The starting design was a nanobody modelled against a type III secretion system chaperone from Comamonadaceae, with its three binding loops (CDRs) lying across a largely helical surface.

Target sequence: MKSSAPADPASARLLQAYASQYGLTAPGAASSSAPVDMTVDGIYRIRLRALPQGGVAVSARLRTLPEPGPARDDMLLGVARLACGTMKDHASGCVVDERGRAIWLQQTASAASSQDIDDAVGGLVNALAFWSKAIATV

Starting nanobody: QVQLVESGGGLVQPGGSLRLSCAASGFDFRFFFMIWVRQAPGKGPEWIAYIRGNRTTNRDDSTKGRFTISRDNAKNTLYLQMTSLKPEDTALYYCARRPFLLDELDYRGPGTQVTVSS

A model of the two together, with the target as the first chain:
């Protein structure tokens, strides 16, 4: 639900096991439901989060949203056009985070195994290579 | 530094089989989509097959199932199993990383020559 719903316990345990396996540190590691950060190739910064409904979301910040107005509208239109061009090729999607004033690229793993998390991270990383270049043109 | 090095090419008779390898280094291989491409003299590049990071095998319909792409993420190696080879399969074969929407590959290897002739 909104911000405070607890993560599904099984998904949170899977994420923590994944983090331990790869030596990852969680920001604010006091909670078992805390997000986990990782870096791929030293440049792709990925955040992993167990979800209340089950599964693990993997995400990366693409860009800061401008204040509401024509500049934001133009950026969101450009992003939507790019997103339509990529729909057949990957499962990652753009998410508008109005509270954090950001656009994120996100993909959800159905958290049955650590390989499902790897697959989602890989899907996100491949989409990020495209999006980080393309969004600079918006 | 990303490196891709192909091997396993050579001269083979029609109807024969060949297995190409691509050794990858300098990046977190298991997360990246990989592709085999071939280029015959005087022709443009032809994308043969791609494989996502979490898959071990995939087949390309353009060769009617004769070629199978696979990967071993523990060994950082990409493979192309070629069977029922024909003279028109003669080409330079190379592996590349991250075949995506705009058909731009960010890194490719130098390639290995496959020649199919009597």
């Amino acid at each position: 639900m909104k911000s405070s719903a607890p993560a599904d316990p099984a998904s949170a345990r899977l994420l923590q096991a994944y983090a331990s396996q790869y030596g990852l540190t969680a920001p604010g590691a006091a909670s078992s439901s805390a997000p986990v950060d990782m870096t791929v190739d030293g440049i792709y910064r990925i955040r992993l989060r167990a979800l209340p409904q089950g599964g693990v979301a993997v995400s990366a910040r693409l860009r800061t949203l401008p204040e509401p107005g024509p500049a934001r509208d133009d950026m969101l239109l450009g992003v939507a056009r790019l997103a339509c061009g990529t729909m057949k090729d990957h499962a990652s999607g753009c998410v508008v985070d109005e509270r954090g004033r950001a656009i994120w690229l996100q993909q959800t793993a159905s958290a049955a195994s650590s390989q499902d998390i790897d697959d989602a991270v890989g899907g996100l990383v491949n989409a990020l290579a495209f999006w980080s270049k393309a969004i600079a043109t918006v | 530094q990303v490196q891709l090095v192909e091997s396993g090419g050579g001269l083979v008779q029609p109807g024969g089989s060949l297995r190409l390898s691509c050794a990858a280094s300098g990046f977190d291989f298991r997360f990246f989509f990989m592709i085999w491409v071939r280029q015959a003299p005087g022709k443009g590049p032809e994308w043969i097959a791609y494989i996502r990071g979490n898959r071990t095998t995939n087949r390309d319909d353009s060769t009617k199932g004769r070629f199978t792409i696979s990967r071993d993420n523990a060994k950082n190696t990409l493979y192309l199993q070629m069977t029922s080879l024909k003279p028109e399969d003669t080409a330079l074969y190379y592996c590349a990383r991250r075949p995506f929407l705009l058909d731009e590959l960010d890194y490719r290897g130098p390639g290995t020559q496959v020649t199919v002739s009597s």

All structures and binding outcomes here were computed, not measured. Residues are numbered sequentially along each chain, not by an antibody scheme.

In CDR1, F31 lay against target M38, V40, D118, V121 and G122, while R30 formed a salt bridge with target D118. Binder D28, F32 and R97 gathered around the target's loop residue D41, and F33 met target N126. In CDR2, N54 hydrogen-bonded to target D119, and in CDR3, F100 and L101 rested on target H90 and F130, respectively. Each variant made swaps in the working design, the best nanobody up to that point.

## Variant 1: R98M/L102I

With R98M/L102I, predicted binding was weaker. R98 had only grazed target N126, and L102 had no consistent partner. The variant could not be placed reliably, and those sparse contacts do not explain the loss.

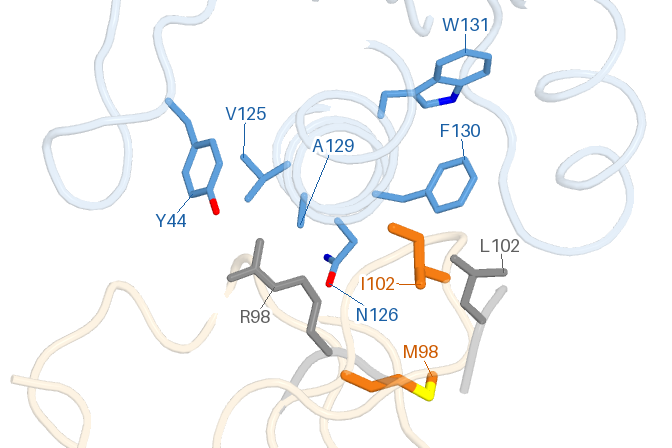
R98M/L102I overlaid on the earlier pose near target N126, A129 and F130, with old side chains gray, new ones orange and target residues blue. In every panel, a dashed line is a polar contact in that particular model; the text follows the consensus of the predictions, so the two can differ.

## Variant 2: R97D/R98F

Computed binding went down with R97D/R98F. R97 had formed a salt bridge with target D41, so an aspartate there may have replaced attraction with repulsion. No dependable complex emerged, and the pair left each swap's share unresolved.

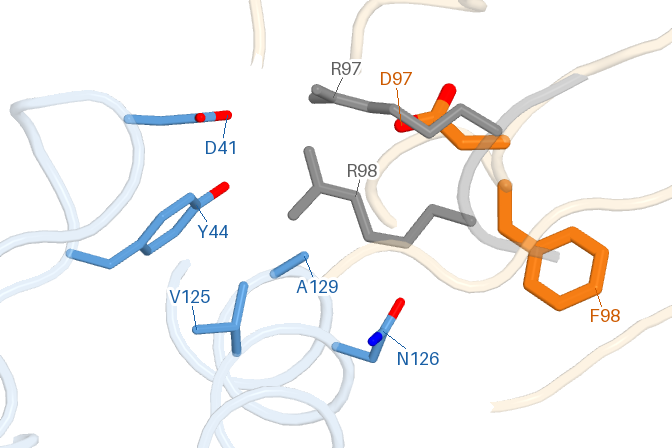
R97D/R98F overlaid on the earlier pose near target D41 and N126.

## Variant 3: R30Q/R52Y

R30Q/R52Y was less likely to bind, by the model, and its placement was uncertain. R30 had lain against target Y22 and paired with D118, whereas R52 merely brushed target D89. Neutral glutamine cannot form a salt bridge, making R30Q the likelier cause.

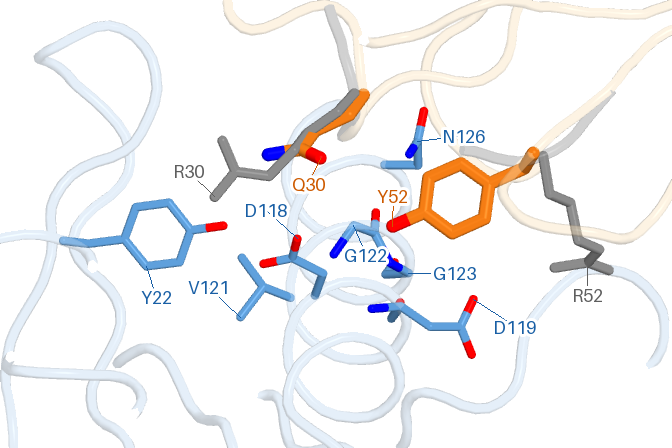
R30Q/R52Y overlaid on the earlier pose near target Y22, D118 and D119.

## Variant 4: F32Y/F33Y

Predicted binding was stronger with F32Y/F33Y, which became the working design. Y32 gave up contact with target V40 but stayed against V125 and added a hydrogen bond to D41, a natural partner for a tyrosine hydroxyl. Y33 still rested on target N126. Elsewhere, binder R55 gained salt bridges to target D116 and D119, while R97 lost its bridge to target D41. The new hydrogen bond plausibly helped, though neither swap was tested alone.

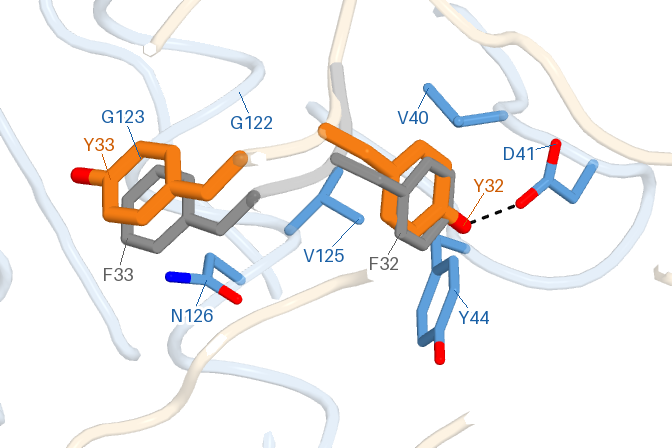
F32Y/F33Y beside target D41, V125 and N126.

## Variant 5: R52F/P99R

R52F/P99R sent computed binding far down. R52 had lightly touched target D119 and G123, and P99 had grazed target N126. With no reliable new structure, such marginal contacts leave the large drop unexplained.

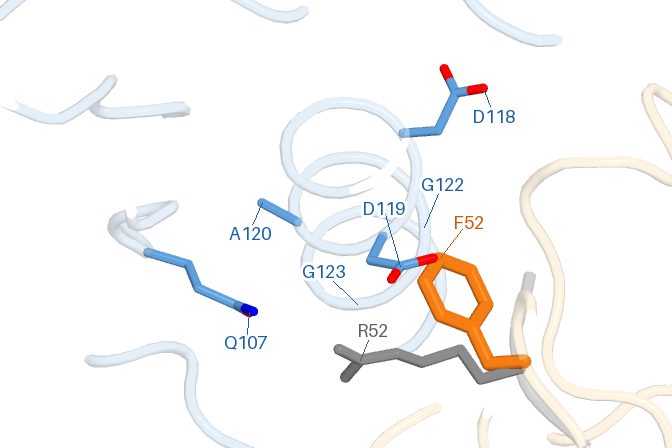
R52F overlaid on the earlier pose near target D119, G122 and G123.

## Variant 6: D28Y/F31Q

After D28Y/F31Q, predicted binding was much weaker, with no convincing placement. D28 had hydrogen-bonded to target D41, and F31 had covered the nonpolar patch around target M38, V40 and V121. Polar glutamine probably suited that patch poorly, although the bulk of Y28 may also have mattered.

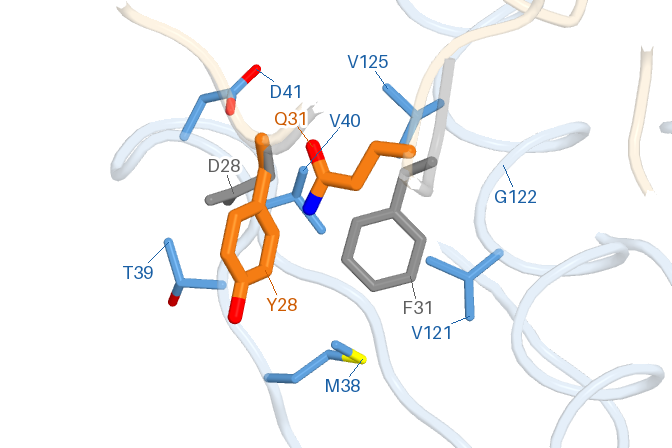
D28Y/F31Q overlaid on the earlier pose near target M38, V40, D41 and V121.

## Variant 7: Y33L/F100V

Y33L/F100V left computed binding about unchanged and was not kept. L33 lost steady contact with target N126, and V100 only skimmed target H90 and N126, where F100 had leaned on that histidine. Neither aromatic ring appeared essential.

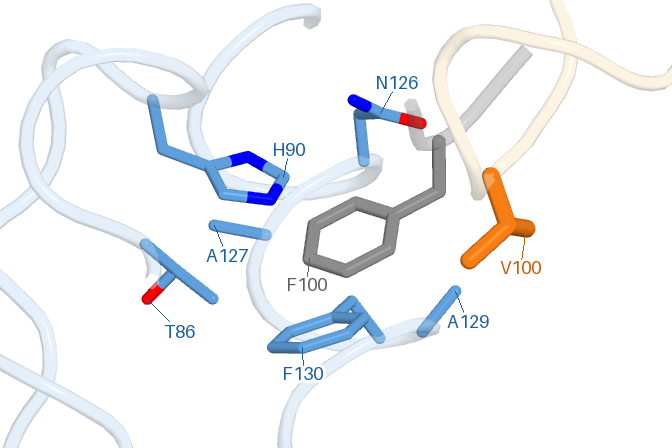
F100V beside target H90 and N126.

## Variant 8: G53Y/N54S

By the model, G53Y/N54S was less likely to bind. Y53 pressed against target D119, G122 and G123, far exceeding glycine's light touch, and binder F100 gained a backbone hydrogen bond to target N126. However, S54 lacked N54's hydrogen bond, by then made to target Q115, and binder R55 lost its salt bridges. These polar losses may have outweighed the added packing.

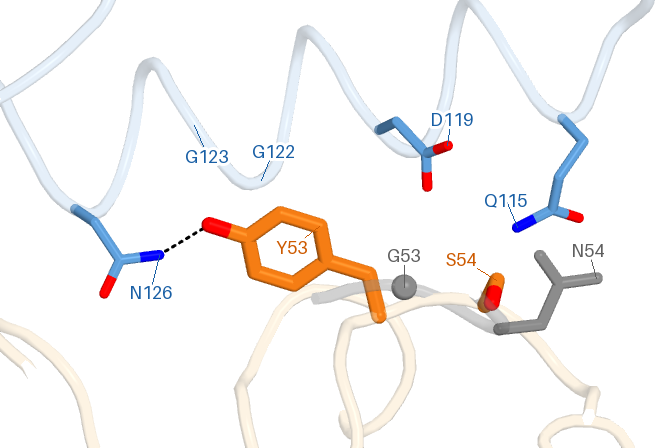
G53Y/N54S beside target Q115, D119, G122 and G123.

## Variant 9: R30H/R98Y

Predicted binding was far weaker for R30H/R98Y, which had no trustworthy pose. Histidine, shorter than arginine and mostly neutral, probably could not sustain the salt bridge to target D118. R98 had been resting on target A129, so its replacement could also have contributed.

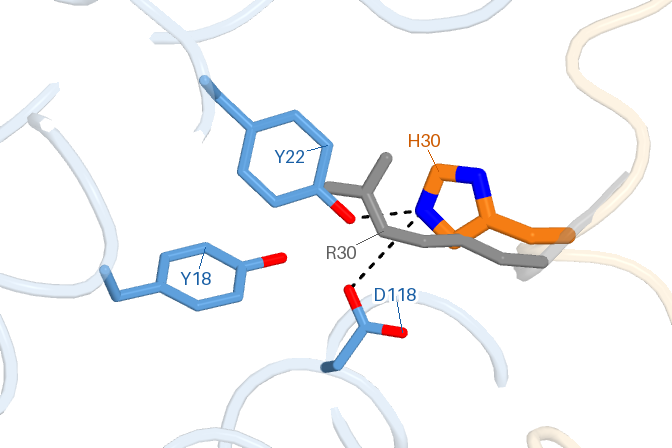
R30H beside target Y18, Y22 and D118.

## Variant 10: Y33R

With Y33R, computed binding held roughly level, and the working design kept Y33. Arginine only brushed target N126, against which tyrosine had packed, again suggesting that this packing mattered little.

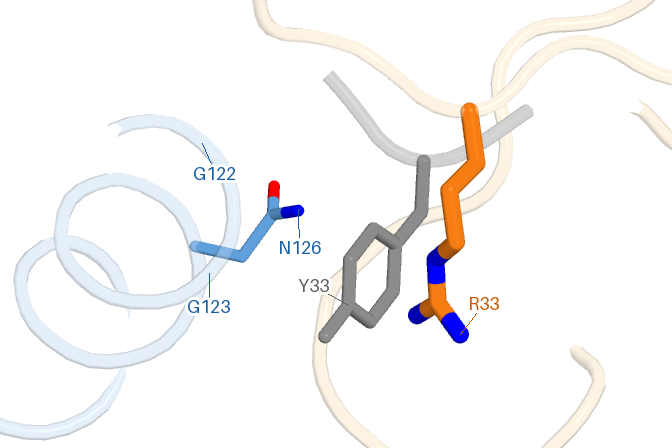
Y33R beside target G122, G123 and N126.

## Variant 11: R52L/P99L

R52L/P99L was more likely to bind, by the model, and was carried forward. Like the arginine before it, L52 grazed target D119 and G123, while position 99 shifted its faint contact from target N126 to A129. Binder R55 lost its bridge to target D116. These contacts do not account for the gain.

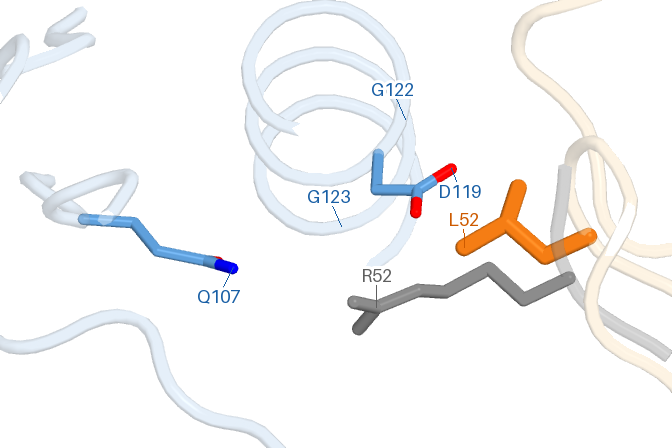
R52L beside target D119, G122 and G123.

## Variant 12: R97I

R97I alone made predicted binding much weaker, and the model found no secure placement. R97 had by then only slight contact with target D41. Its charge may still have complemented that acid, or it may have supported the shape of CDR3, but direct contact did not explain so large an effect.

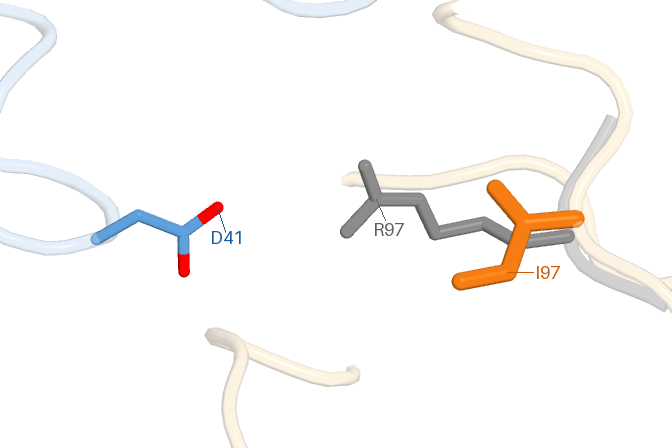
R97I overlaid on the earlier pose near target D41.

## Variant 13: F31T/G53R

Computed binding went down sharply with F31T/G53R, leaving the pose uncertain. Threonine was probably too small to replace the ring against target V40 and V121. Arginine may also have crowded the spot where G53 had just reached target Q115 and D119.

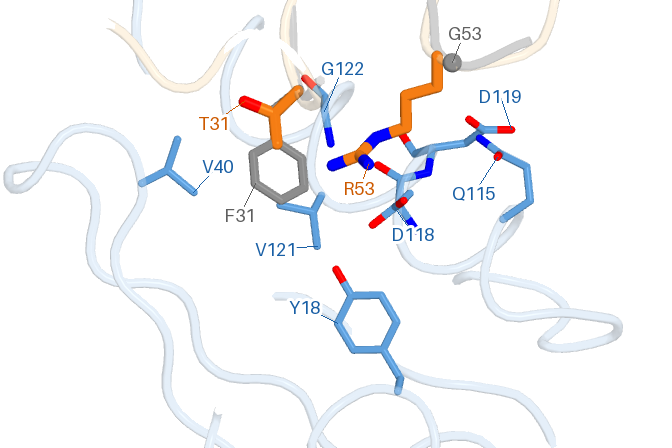
F31T/G53R overlaid on the earlier pose near target V40, D119 and V121.

## Variant 14: R97Y/L101K

The model made R97Y/L101K far less likely to bind and gave no reliable complex. L101 had nestled against target D89, H90 and F130. Despite the nearby acid, lysine may have suited this partly aromatic site poorly, but losing R97 could have been enough by itself.

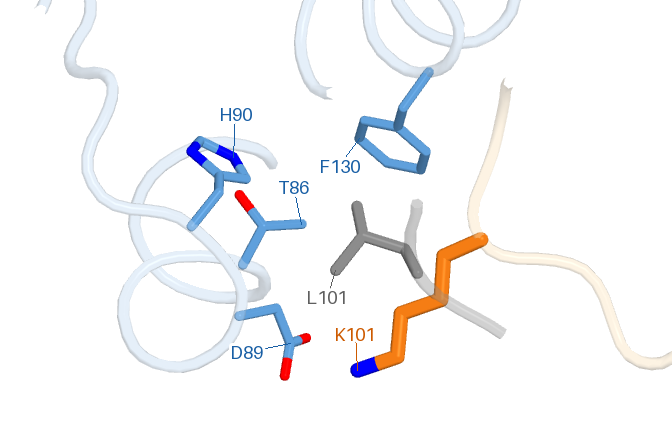
L101K overlaid on the earlier pose near target D89, H90 and F130.

## Variant 15: R98F

Computed binding went up with R98F, which joined the working design. A glancing contact with target N126 became a backbone hydrogen bond. Binder L101 gained one to the same asparagine, and binder E104 formed a salt bridge with target K133. The ring therefore seemed to act indirectly, by settling CDR3. This also cast suspicion on R97D in variant 2, although the background differed.

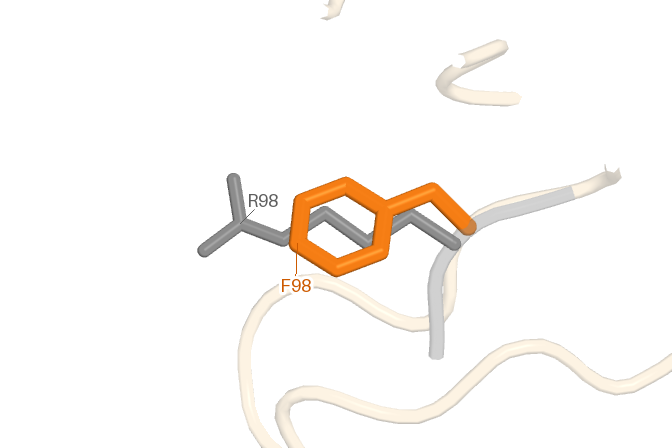
R98F, with no target residue near enough to be drawn.

## Variant 16: R30Y

Predicted binding was far weaker with R30Y, and no credible pose remained. Tyrosine might pack against target Y22, but it cannot reproduce arginine's charge pairing with target D118. This single swap gave the clearest evidence that R30 mattered.

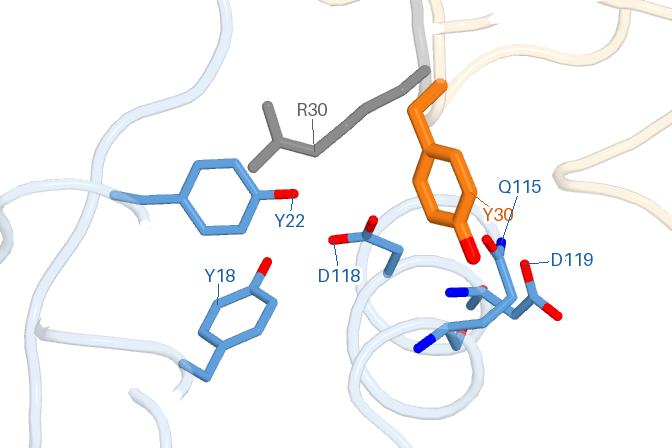
R30Y overlaid on the earlier pose near target Y22 and D118.

## Variant 17: D28S/F100R

D28S/F100R gave stronger predicted binding and became the working design. D28 had held a negative charge close to target D41; neutral S28 still hydrogen-bonded to that residue, presumably without the repulsion. R100 exchanged F100's backbone hydrogen bond with target N126 for a bond to the backbone of target D89. Either swap, or both, could have produced the gain.

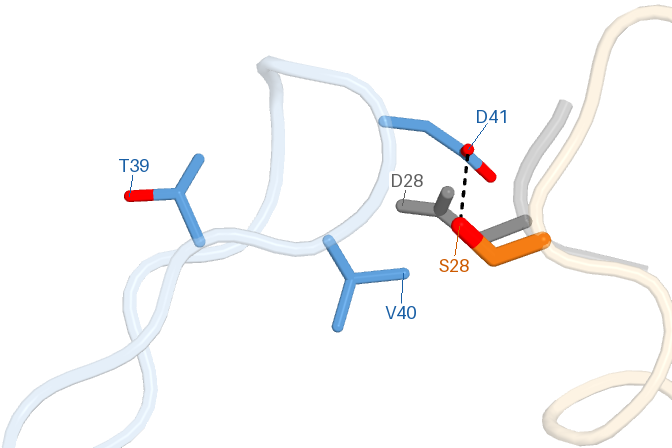
D28S beside target T39, V40 and D41.

## Variant 18: R30G/Y32W

With R30G/Y32W, computed binding went steeply down. G30 lost the contacts with target Y22 and D118. W32 kept the hydrogen bond to target D41 and spread across Y44, V125, N126 and A129. Binder F31 gained contacts with target Y22 and N126, and R97 regained its salt bridge, but L101 lost its bond to target N126 and L102 left target A129. The new contacts apparently could not offset losing R30 and disturbing CDR3.

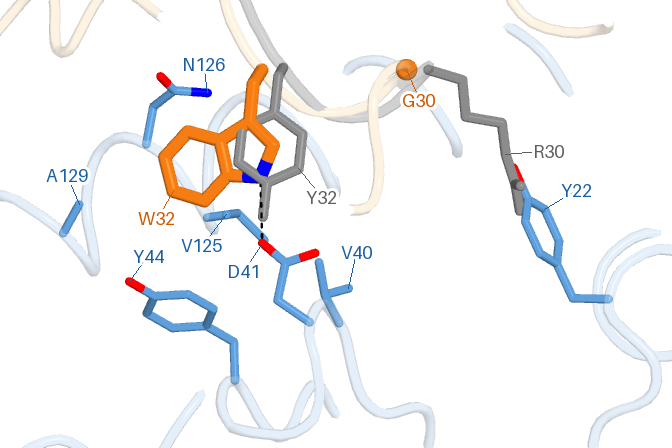
R30G/Y32W beside target Y22, D41, Y44 and V125.

## What the target wants from a binder

The best design was variant 17, combining D28S/F32Y/F33Y/R52L/R98F/P99L/F100R. Its predicted binding was far stronger than the starting design's, and its interface was modelled with confidence.

Final nanobody: QVQLVESGGGLVQPGGSLRLSCAASGFSFRFYYMIWVRQAPGKGPEWIAYILGNRTTNRDDSTKGRFTISRDNAKNTLYLQMTSLKPEDTALYYCARFLRLLDELDYRGPGTQVTVSS

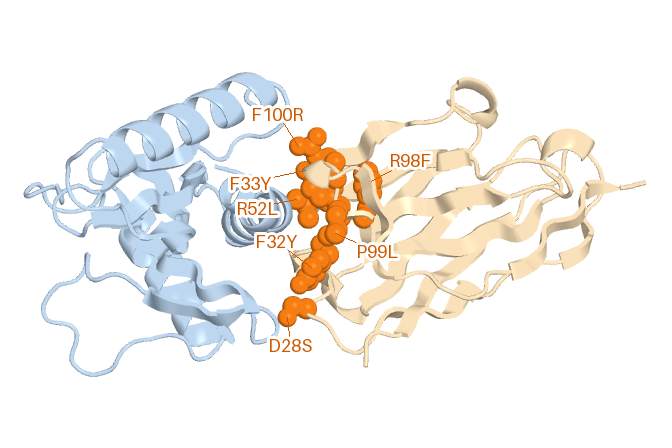
The final complex, with the target pale blue, the binder pale orange and side chains that differ from the start shown as orange spheres.

In CDR1, the predictions favored arginine at 30 to pair with target D118, and phenylalanine at 31 to cover target M38, V40 and V121. Around target D41 they favored neutral hydrogen-bonding side chains, S28 and Y32, though each arrived with a second swap. They also favored keeping binder R97 despite its slight contact.

In CDR3, they favored phenylalanine at 98, which accompanied backbone hydrogen bonding to target N126. Binder L101 and L102 supplied nonpolar packing around target F130, while L52 in CDR2 finally rested on target G122. Binder positions 33 and 100 tolerated quite different side chains.

The predictions argued against replacing R30 or R97 and, less certainly because the swaps were paired, against polar residues at 31, charge at 101, an acid at 28 or bulk at 53. Extra packing was not favored when it came at the expense of established polar contacts.